A minibinder against a bacterial iron-molybdenum cofactor biosynthesis protein

A phenylalanine on a strand of the target offered a flat aromatic surface amid the charged side chains of this site. The target was a bacterial dinitrogenase iron-molybdenum cofactor biosynthesis domain-containing protein, and the binder had 89 residues. All structures and binding outcomes here were computed, and none was measured.

Target: MLIACATDNGTEFCIRHFGDAIYYDIYEIDSNSIVFINRIENTTEEEKKHADPNKAKGILSILKKENINIAITKVFGPNIKRISKKLLPVISENILIEESLNELQKNYDLLLNILSKSNHSYFDLLSNKEVILNE

Starting binder: MFIIFRRVRRFFRLLAERFRNANGNEDYRLHPSLRRRDDGTYYFYVRSGGITFRLRLTREELPELIALMAASPEMAEYGEEVISLLASL

In silico complex, binder last:
């Protein structure tokens, strides 16, 4: 299960919208391990524009091409519906990436089931529940 | 080349941040290992707490890895086994 963490520093989630992060840190998670795989830099001029739909679309294309299934951050912003069509958004109230990844790992089987259904939804990590997004 | 060296240095910067954030927590001690892949590339692993950090390397990137390990106080403790394996290549 491949997960992209939106971050500026690798330890905390970016508190701006998902498309505005400096880095997207890629983790591979299974029931037994959490492995940092790679860092993707959001180095384009588009990074400077807040809530730019083209920036969010560019990052989603890259993440989909890399077979990433889950994007996790504190705030997705207005593009969460668009994001949810490509991958599963996970909202983490906890800003600390490692603690949130441990919590994701505890929900591994549930998350696999959610991903298999291809629902238009997000996952709330505080409640450990899928939330259906209307069209 | 230049982009490749930045990637290895960035990886060590991530490790340094993790070690610094450990604040004396033994669970976050850095445990390096190196594995040669069938295609002639390498995986460098560093386990720290519940997270393993993986860096894929070409043979040409090994000298920079060795230099960064030797220049990193935390990596100087990772044992001559890893350094000896790298030197034998």
């Amino acid at each position: 299960m491949l997960i992209a963490c939106a971050t500026d520093n690798g330890t905390e989630f970016c508190i701006r919208h998902f498309g505005d992060a400096i880095y997207y840190d890629i983790y591979e998670i299974d029931s037994n391990s959490i492995v940092f795989i790679n860092r993707i830099e959001n180095t384009t001029e588009e990074e400077k524009k807040h809530a730019d739909p083209n920036k969010a679309k560019g990052i989603l294309s890259i993440l989909k091409k890399e077979n990433i299934n889950i994007a996790i951050t504190k705030v997705f912003g207005p593009n969460i519906k668009r994001i949810s069509k490509k991958l599963l958004p996970v909202i983490s109230e906890n800003i600390l990436i490692e603690e949130s990844l441990n919590e994701l790992q505890k929900n591994y089987d549930l998350l696999l089931n959610i991903l298999s259904k291809s629902n238009h939804s997000y996952f709330d990590l505080l409640s450990n529940k899928e939330v259906i997004l209307n069209e | 080349m230049f982009i490749i060296f930045r990637r290895v240095r960035r990886f060590f910067r991530l490790l340094a941040e993790r070690f610094r954030n450990a604040n004396g927590n033994e669970d976050y001690r850095l445990h390096p290992s190196l594995r040669r892949r069938d295609d002639g590339t390498y995986y460098f692993y560093v386990r720290s707490g519940g997270i393993t950090f993986r860096l894929r390397l070409t043979r040409e990137e090994l000298p920079e890895l060795i230099a960064l390990m030797a220049a990193s106080p935390e990596m100087a403790e990772y044992g001559e086994e890893v350094i000896s394996l790298l030197a034998s290549l």

The binder's third strand paired with the target's backbone at I34 and F36, the phenylalanine in question, while its first helix reached target R39, E41 and E98. Each round mutated the best design so far and was compared with it.

Round 1 combined E17W, R18G and I51F. In the first helix, E17 had grazed target N9 and R18 had formed a salt bridge with target E98; strand residue I51 had packed against target Y27, I34 and E98. Predicted affinity fell sharply. No reliable pose emerged, and both the lost charge and the added bulk were plausible causes.

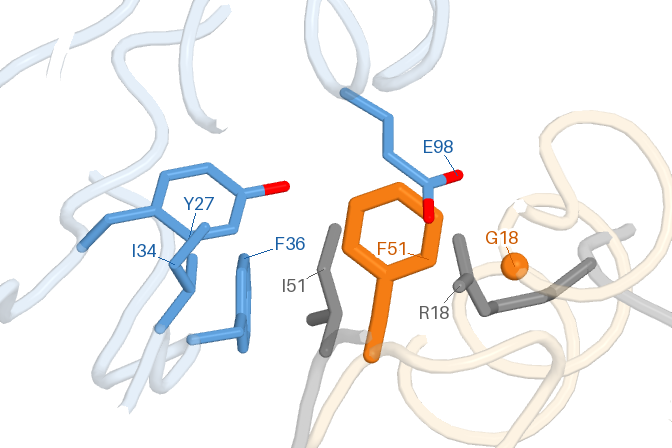
I51F and R18G overlaid on the earlier pose near target Y27, I34, F36 and E98, with old side chains gray, new ones orange and target residues blue. These views use one predicted model apiece and draw its polar contacts as dashes; only those that persist from model to model count as bonds in the text.

Round 2 made R10N, R18Y and Y28N. Helix residues R10 and R18 had formed salt bridges with target E41 and E98, and loop residue Y28 had hydrogen-bonded to E98. With these mutations, the target was expected to be held more weakly. Y18 packed on target T11 and E98 and hydrogen-bonded to Y27, but N10 made only glancing contacts and N28 none that lasted. The new contacts apparently did not repay the lost ones.

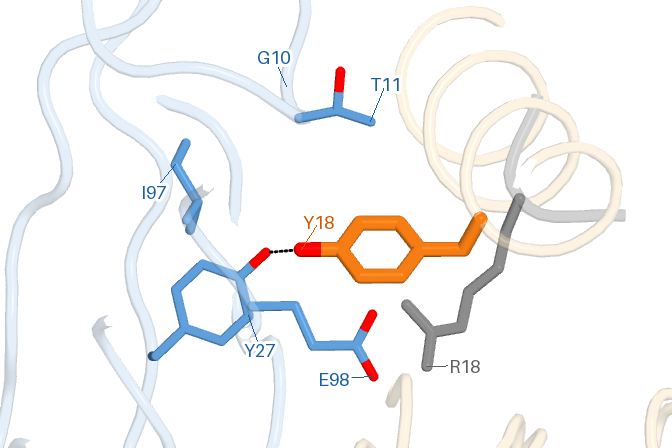
R18Y with target G10, T11, Y27, I97 and E98.

Round 3 tried E17Q, I51K and F53I. E17 had brushed target N9, I51 had rested on target Y27, I34 and E98, and strand residue F53 had packed on target F36. The predicted effect on binding was strongly unfavorable. The binder could not be placed confidently, perhaps because lysine and isoleucine disrupted the strand's packing.

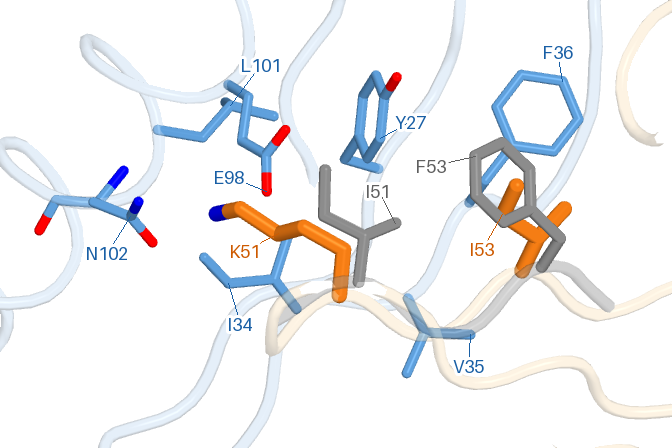
I51K and F53I overlaid on the earlier pose near target Y27, I34, F36 and E98.

Round 4 isolated E17Q, at the glutamate that skimmed target N9. When it was introduced, the modelled complex was weaker. Q17 hydrogen-bonded to the backbone of N9, and binder R10 gained packing on target R39, so the contacts did not explain the decline.

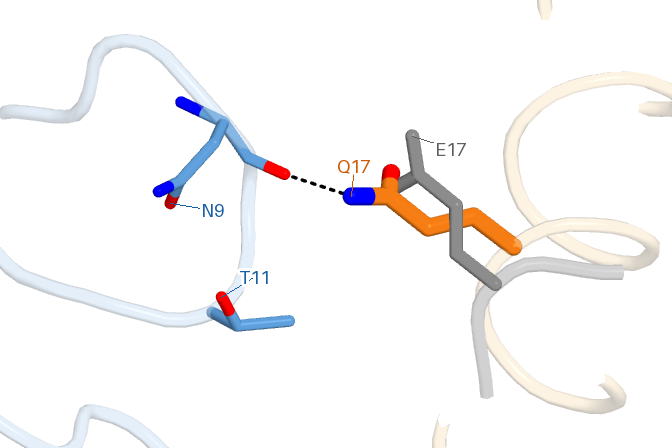
E17Q with target N9 and T11.

Round 5 tested R18L, replacing the salt-bridge partner of target E98. Computed affinity dropped steeply. No dependable pose remained, which suggested that a purely nonpolar side chain was a poor partner for that carboxylate.

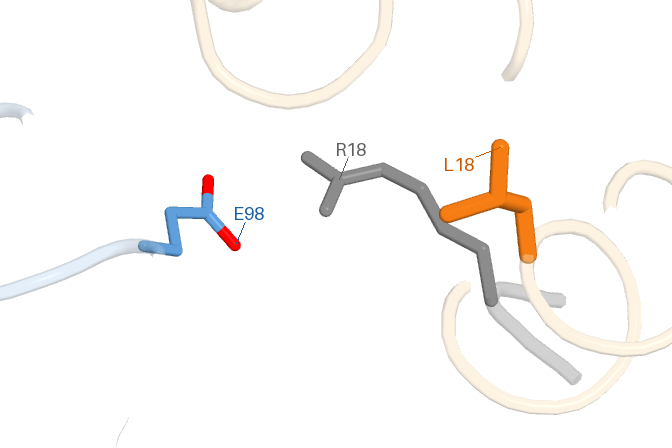
R18L overlaid on the earlier pose beside target E98.

Round 6 made I51T, at the isoleucine lying against target Y27, I34 and E98. The mutant was predicted to hold the target far more weakly, and its placement was uncertain. Threonine is similarly branched but smaller and polar, so the position probably needed more hydrocarbon.

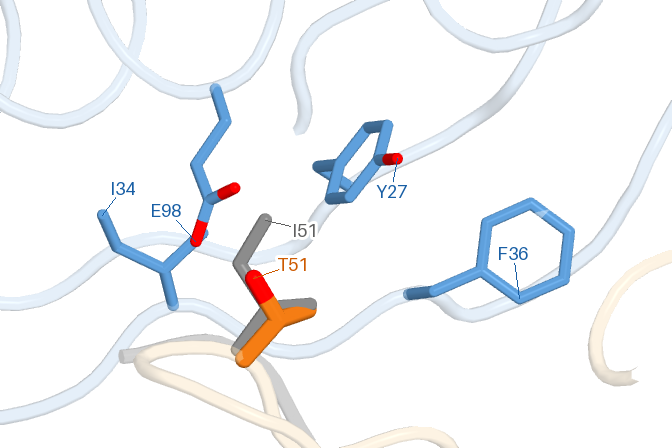
I51T with target Y27, I34, F36 and E98.

Round 7 tried L14V, where the helix packed on target F36 and R39. The computed effect was strongly favorable, and L14V was carried forward. V14 kept both contacts, binder F11 gained packing on F36, and binder R10 packed on R39 and hydrogen-bonded to its backbone, although binder R54 left target I37. The shorter side chain may have let the helix sit closer.

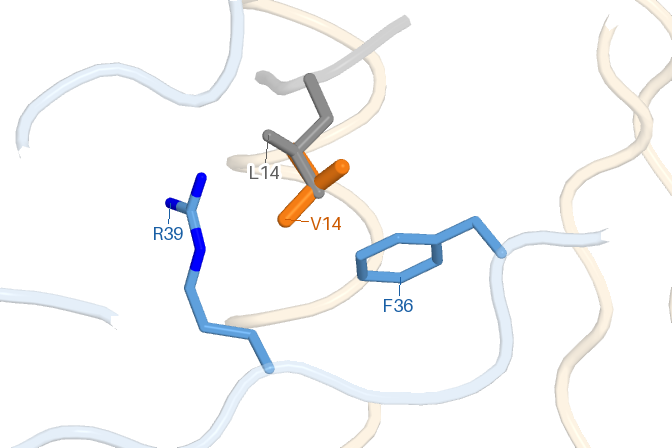
L14V with target F36 and R39.

Round 8 combined R10L, I51V and F53M. R10 had engaged target R39 and E41, I51 had packed on target Y27 and E98, and F53 on target F36. The predicted complex was weaker. L10 kept packing but lost the hydrogen bond and salt bridge, V51 no longer reached Y27, and M53 stayed on F36. A new salt bridge from binder R6 to E41 apparently did not compensate.

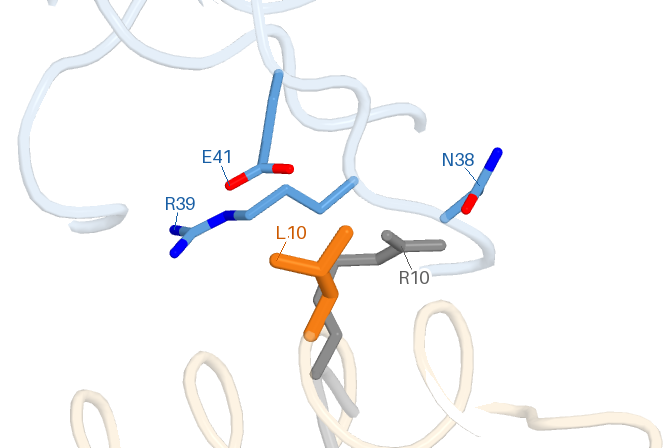
R10L with target N38, R39 and E41.

Round 9 made V14A, Y28R and T52I. V14 had packed on target F36 and R39, Y28 had only brushed target E98, and T52 had paired through its backbone with target I34 and F36. Predicted affinity diminished. I52 preserved the pairing and added packing on target V35, while R28 found no lasting partner. A14 lost R39, so alanine may have been too small.

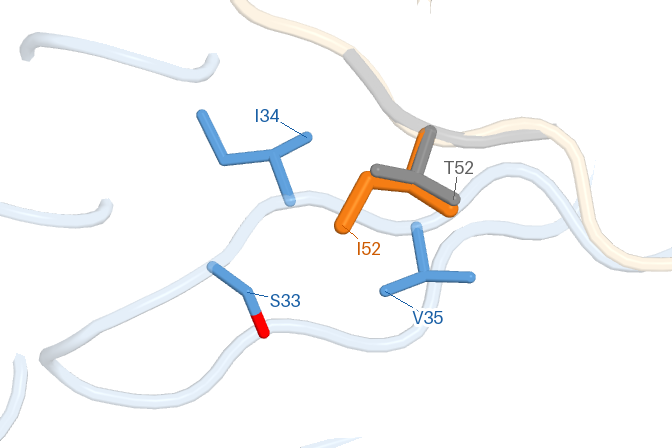
T52I with target S33, I34 and V35.

Round 10 tried R10H, V14Q and N21Q, all in the first helix. R10 had engaged target R39 and E41, V14 had rested on target F36 and R39, and N21 had hydrogen-bonded to target T11. A looser hold on the target was predicted. H10 hydrogen-bonded to E41 and Q14 to target D25 and R39, but Q21 merely grazed T11 and E98. The new bonds may not have covered the cost of burying polar groups.

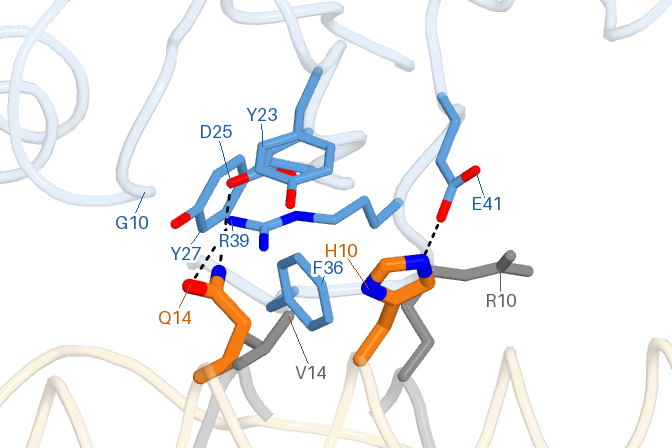
R10H and V14Q with target Y23, D25, F36, R39 and E41.

Round 11 combined R6V, F53S and R54E. Helix residue R6 had lacked a steady partner, F53 had packed on target F36, and R54 had paired with the F36 backbone and formed a salt bridge with target E28. The modelled effect was very unfavorable, with no trustworthy pose. Serine probably left F36 uncovered, and glutamate could have repelled E28.

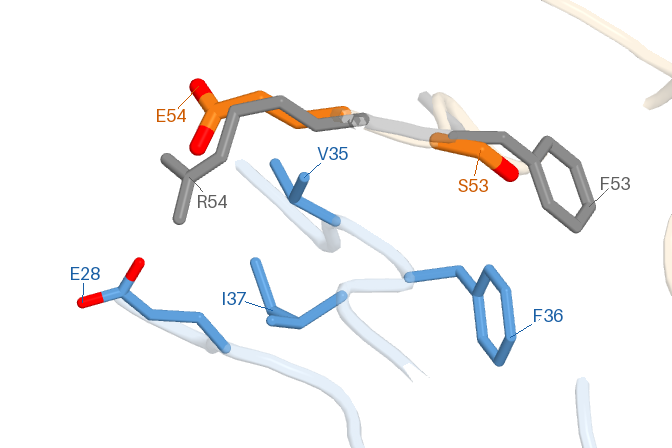
R54E and F53S with target E28, V35, F36 and I37.

Round 12 isolated V14Q, at the valine against target F36 and R39. The predicted complex was much weaker and had no confident pose. A longer, polar side chain seemed ill-suited to this spot, though it was unclear why the same mutation had allowed a pose in round 10.

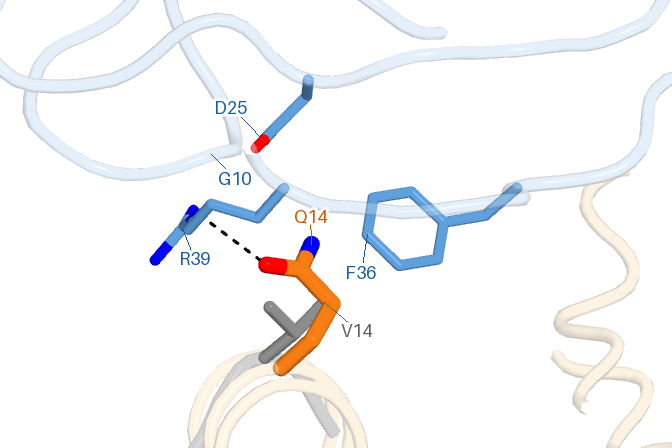
V14Q with target G10, D25, F36 and R39.

Round 13 made R10F, R18M and I51A. The arginines had formed salt bridges with target E41 and E98, respectively, and I51 had packed on target Y27 and E98. Expected affinity fell greatly, and no reliable placement was found. Rounds 5 and 6 suggested that the change at either 18 or 51 might have sufficed.

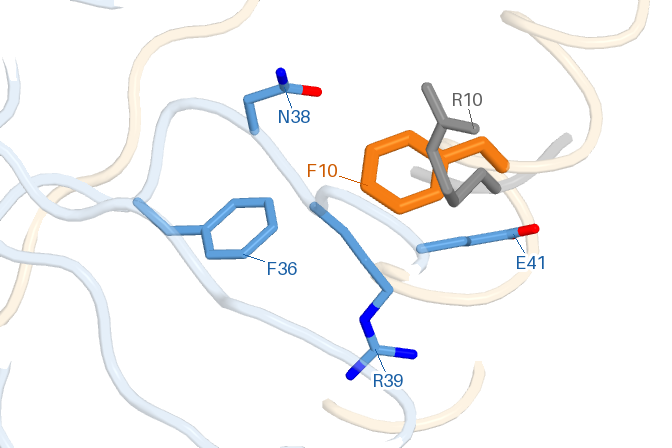
R10F overlaid on the earlier pose near target F36, N38, R39 and E41.

Round 14 tried R6K, A16L and G50T. Helix residues R6 and A16 had made no steady contact, and loop residue G50 had skimmed target I34 and E98. The target was predicted to be held more tightly, and all three were kept. T50 hydrogen-bonded to target E98 and N102 and packed on N102, while K6 and L16 stayed clear of the target. Threonine's new contacts were the likeliest reason, but it was never tested alone.

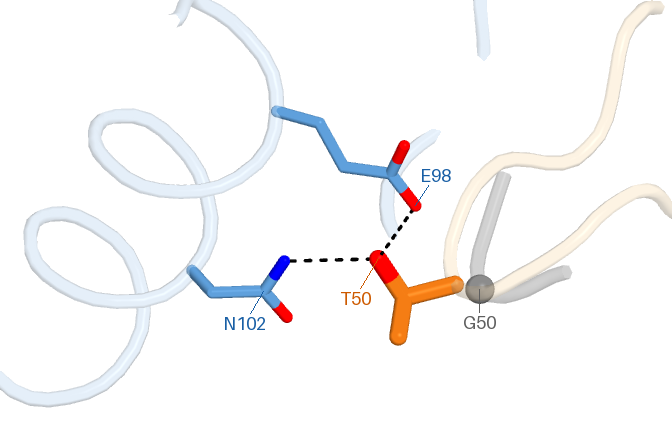
G50T with target E98 and N102.

Round 15 combined E17K, R18H and R54G. By then E17 had a salt bridge with target R39, while R18 and R54 had theirs with target E98 and E28. The predicted effect was severely unfavorable, leaving no confident pose. Losing these charge pairs, and putting lysine beside R39, plausibly accounted for it.

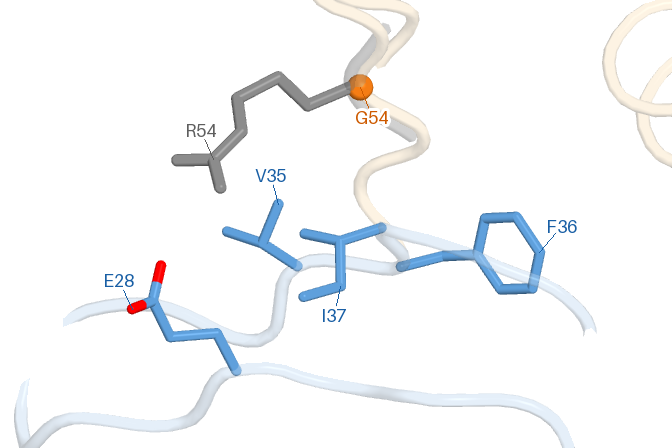
R54G overlaid on the earlier pose near target E28, V35, F36 and I37.

Round 16 made R10T, R13L and F53Y. R10 had packed on target R39 and hydrogen-bonded to its backbone, helix residue R13 had had no regular partner, and F53 had packed on target F36. The modelled complex was tighter, and all three were carried forward. T10 still packed on R39, Y53 stayed on F36, and L13 made no steady contact. No added contact explained the gain, though removing two arginines may have eased repulsion near R39.

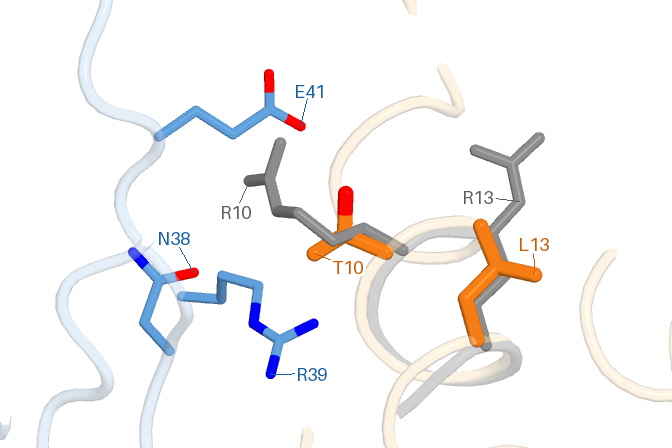
R10T and R13L with target N38, R39 and E41.

Round 17 tried E17Q, L34A and L55Q. E17 had formed a salt bridge with target R39, and binder strand residues L34 and L55 had made no lasting target contact. Computed affinity declined. Q17 hydrogen-bonded to R39 and packed on target N9, A34 remained apart, and Q55 grazed target I37. The lost charge may have mattered, as in round 4, but replacing the leucines could also have disturbed the binder's fold.

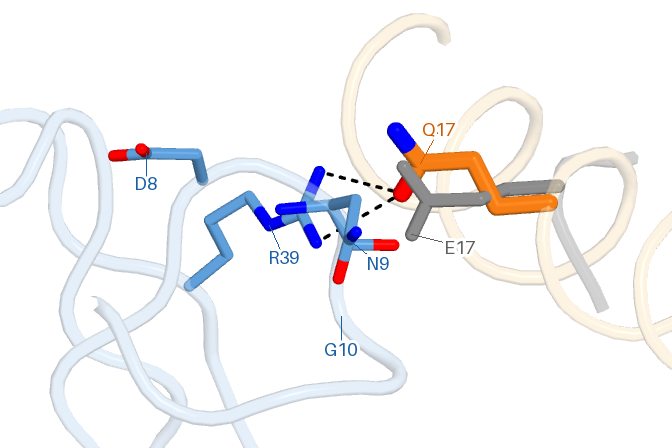
E17Q with target D8, N9, G10 and R39.

The best design overall came from round 16 and carried R6K, R10T, R13L, L14V, A16L, G50T and F53Y. It had a confidently modelled interface and was predicted to bind far better than the start.

Final binder: MFIIFKRVRTFFLVLLERFRNANGNEDYRLHPSLRRRDDGTYYFYVRSGTITYRLRLTREELPELIALMAASPEMAEYGEEVISLLASL

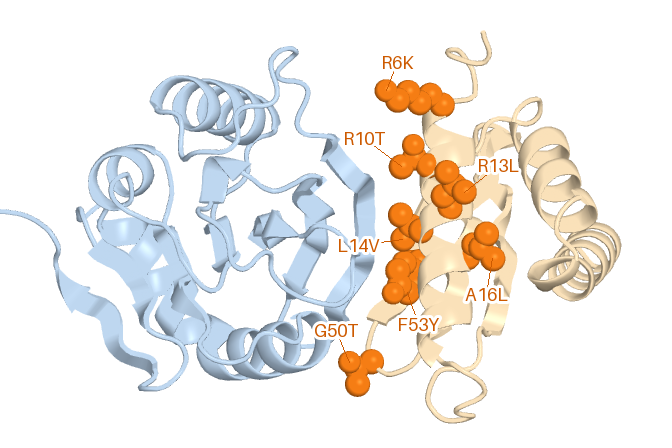
The final complex, with the target pale blue, the binder pale orange and side chains that differ from the start as orange spheres.

The predictions favored a binder that paired its backbone with target I34 and F36 through positions 52 and 54, and covered F36 with a compact valine at 14 and aromatic rings at 11 and 53. Isoleucine at 51 suited target Y27 and E98. Around this packing, the favored designs matched charges: binder R18 with target E98, binder R54 with target E28, and binder E17 with target R39. Binder T50 supplied hydrogen bonds to target E98 and N102, binder N21 bonded to target T11, and position 10 did not need to stay arginine.

Single mutations argued most clearly against leucine at 18, threonine at 51 and glutamine at 14 or 17. Combined mutations suggested, less firmly, avoiding any other change of size or polarity at 51, a non-aromatic residue at 53, and loss of the positive charge at 54.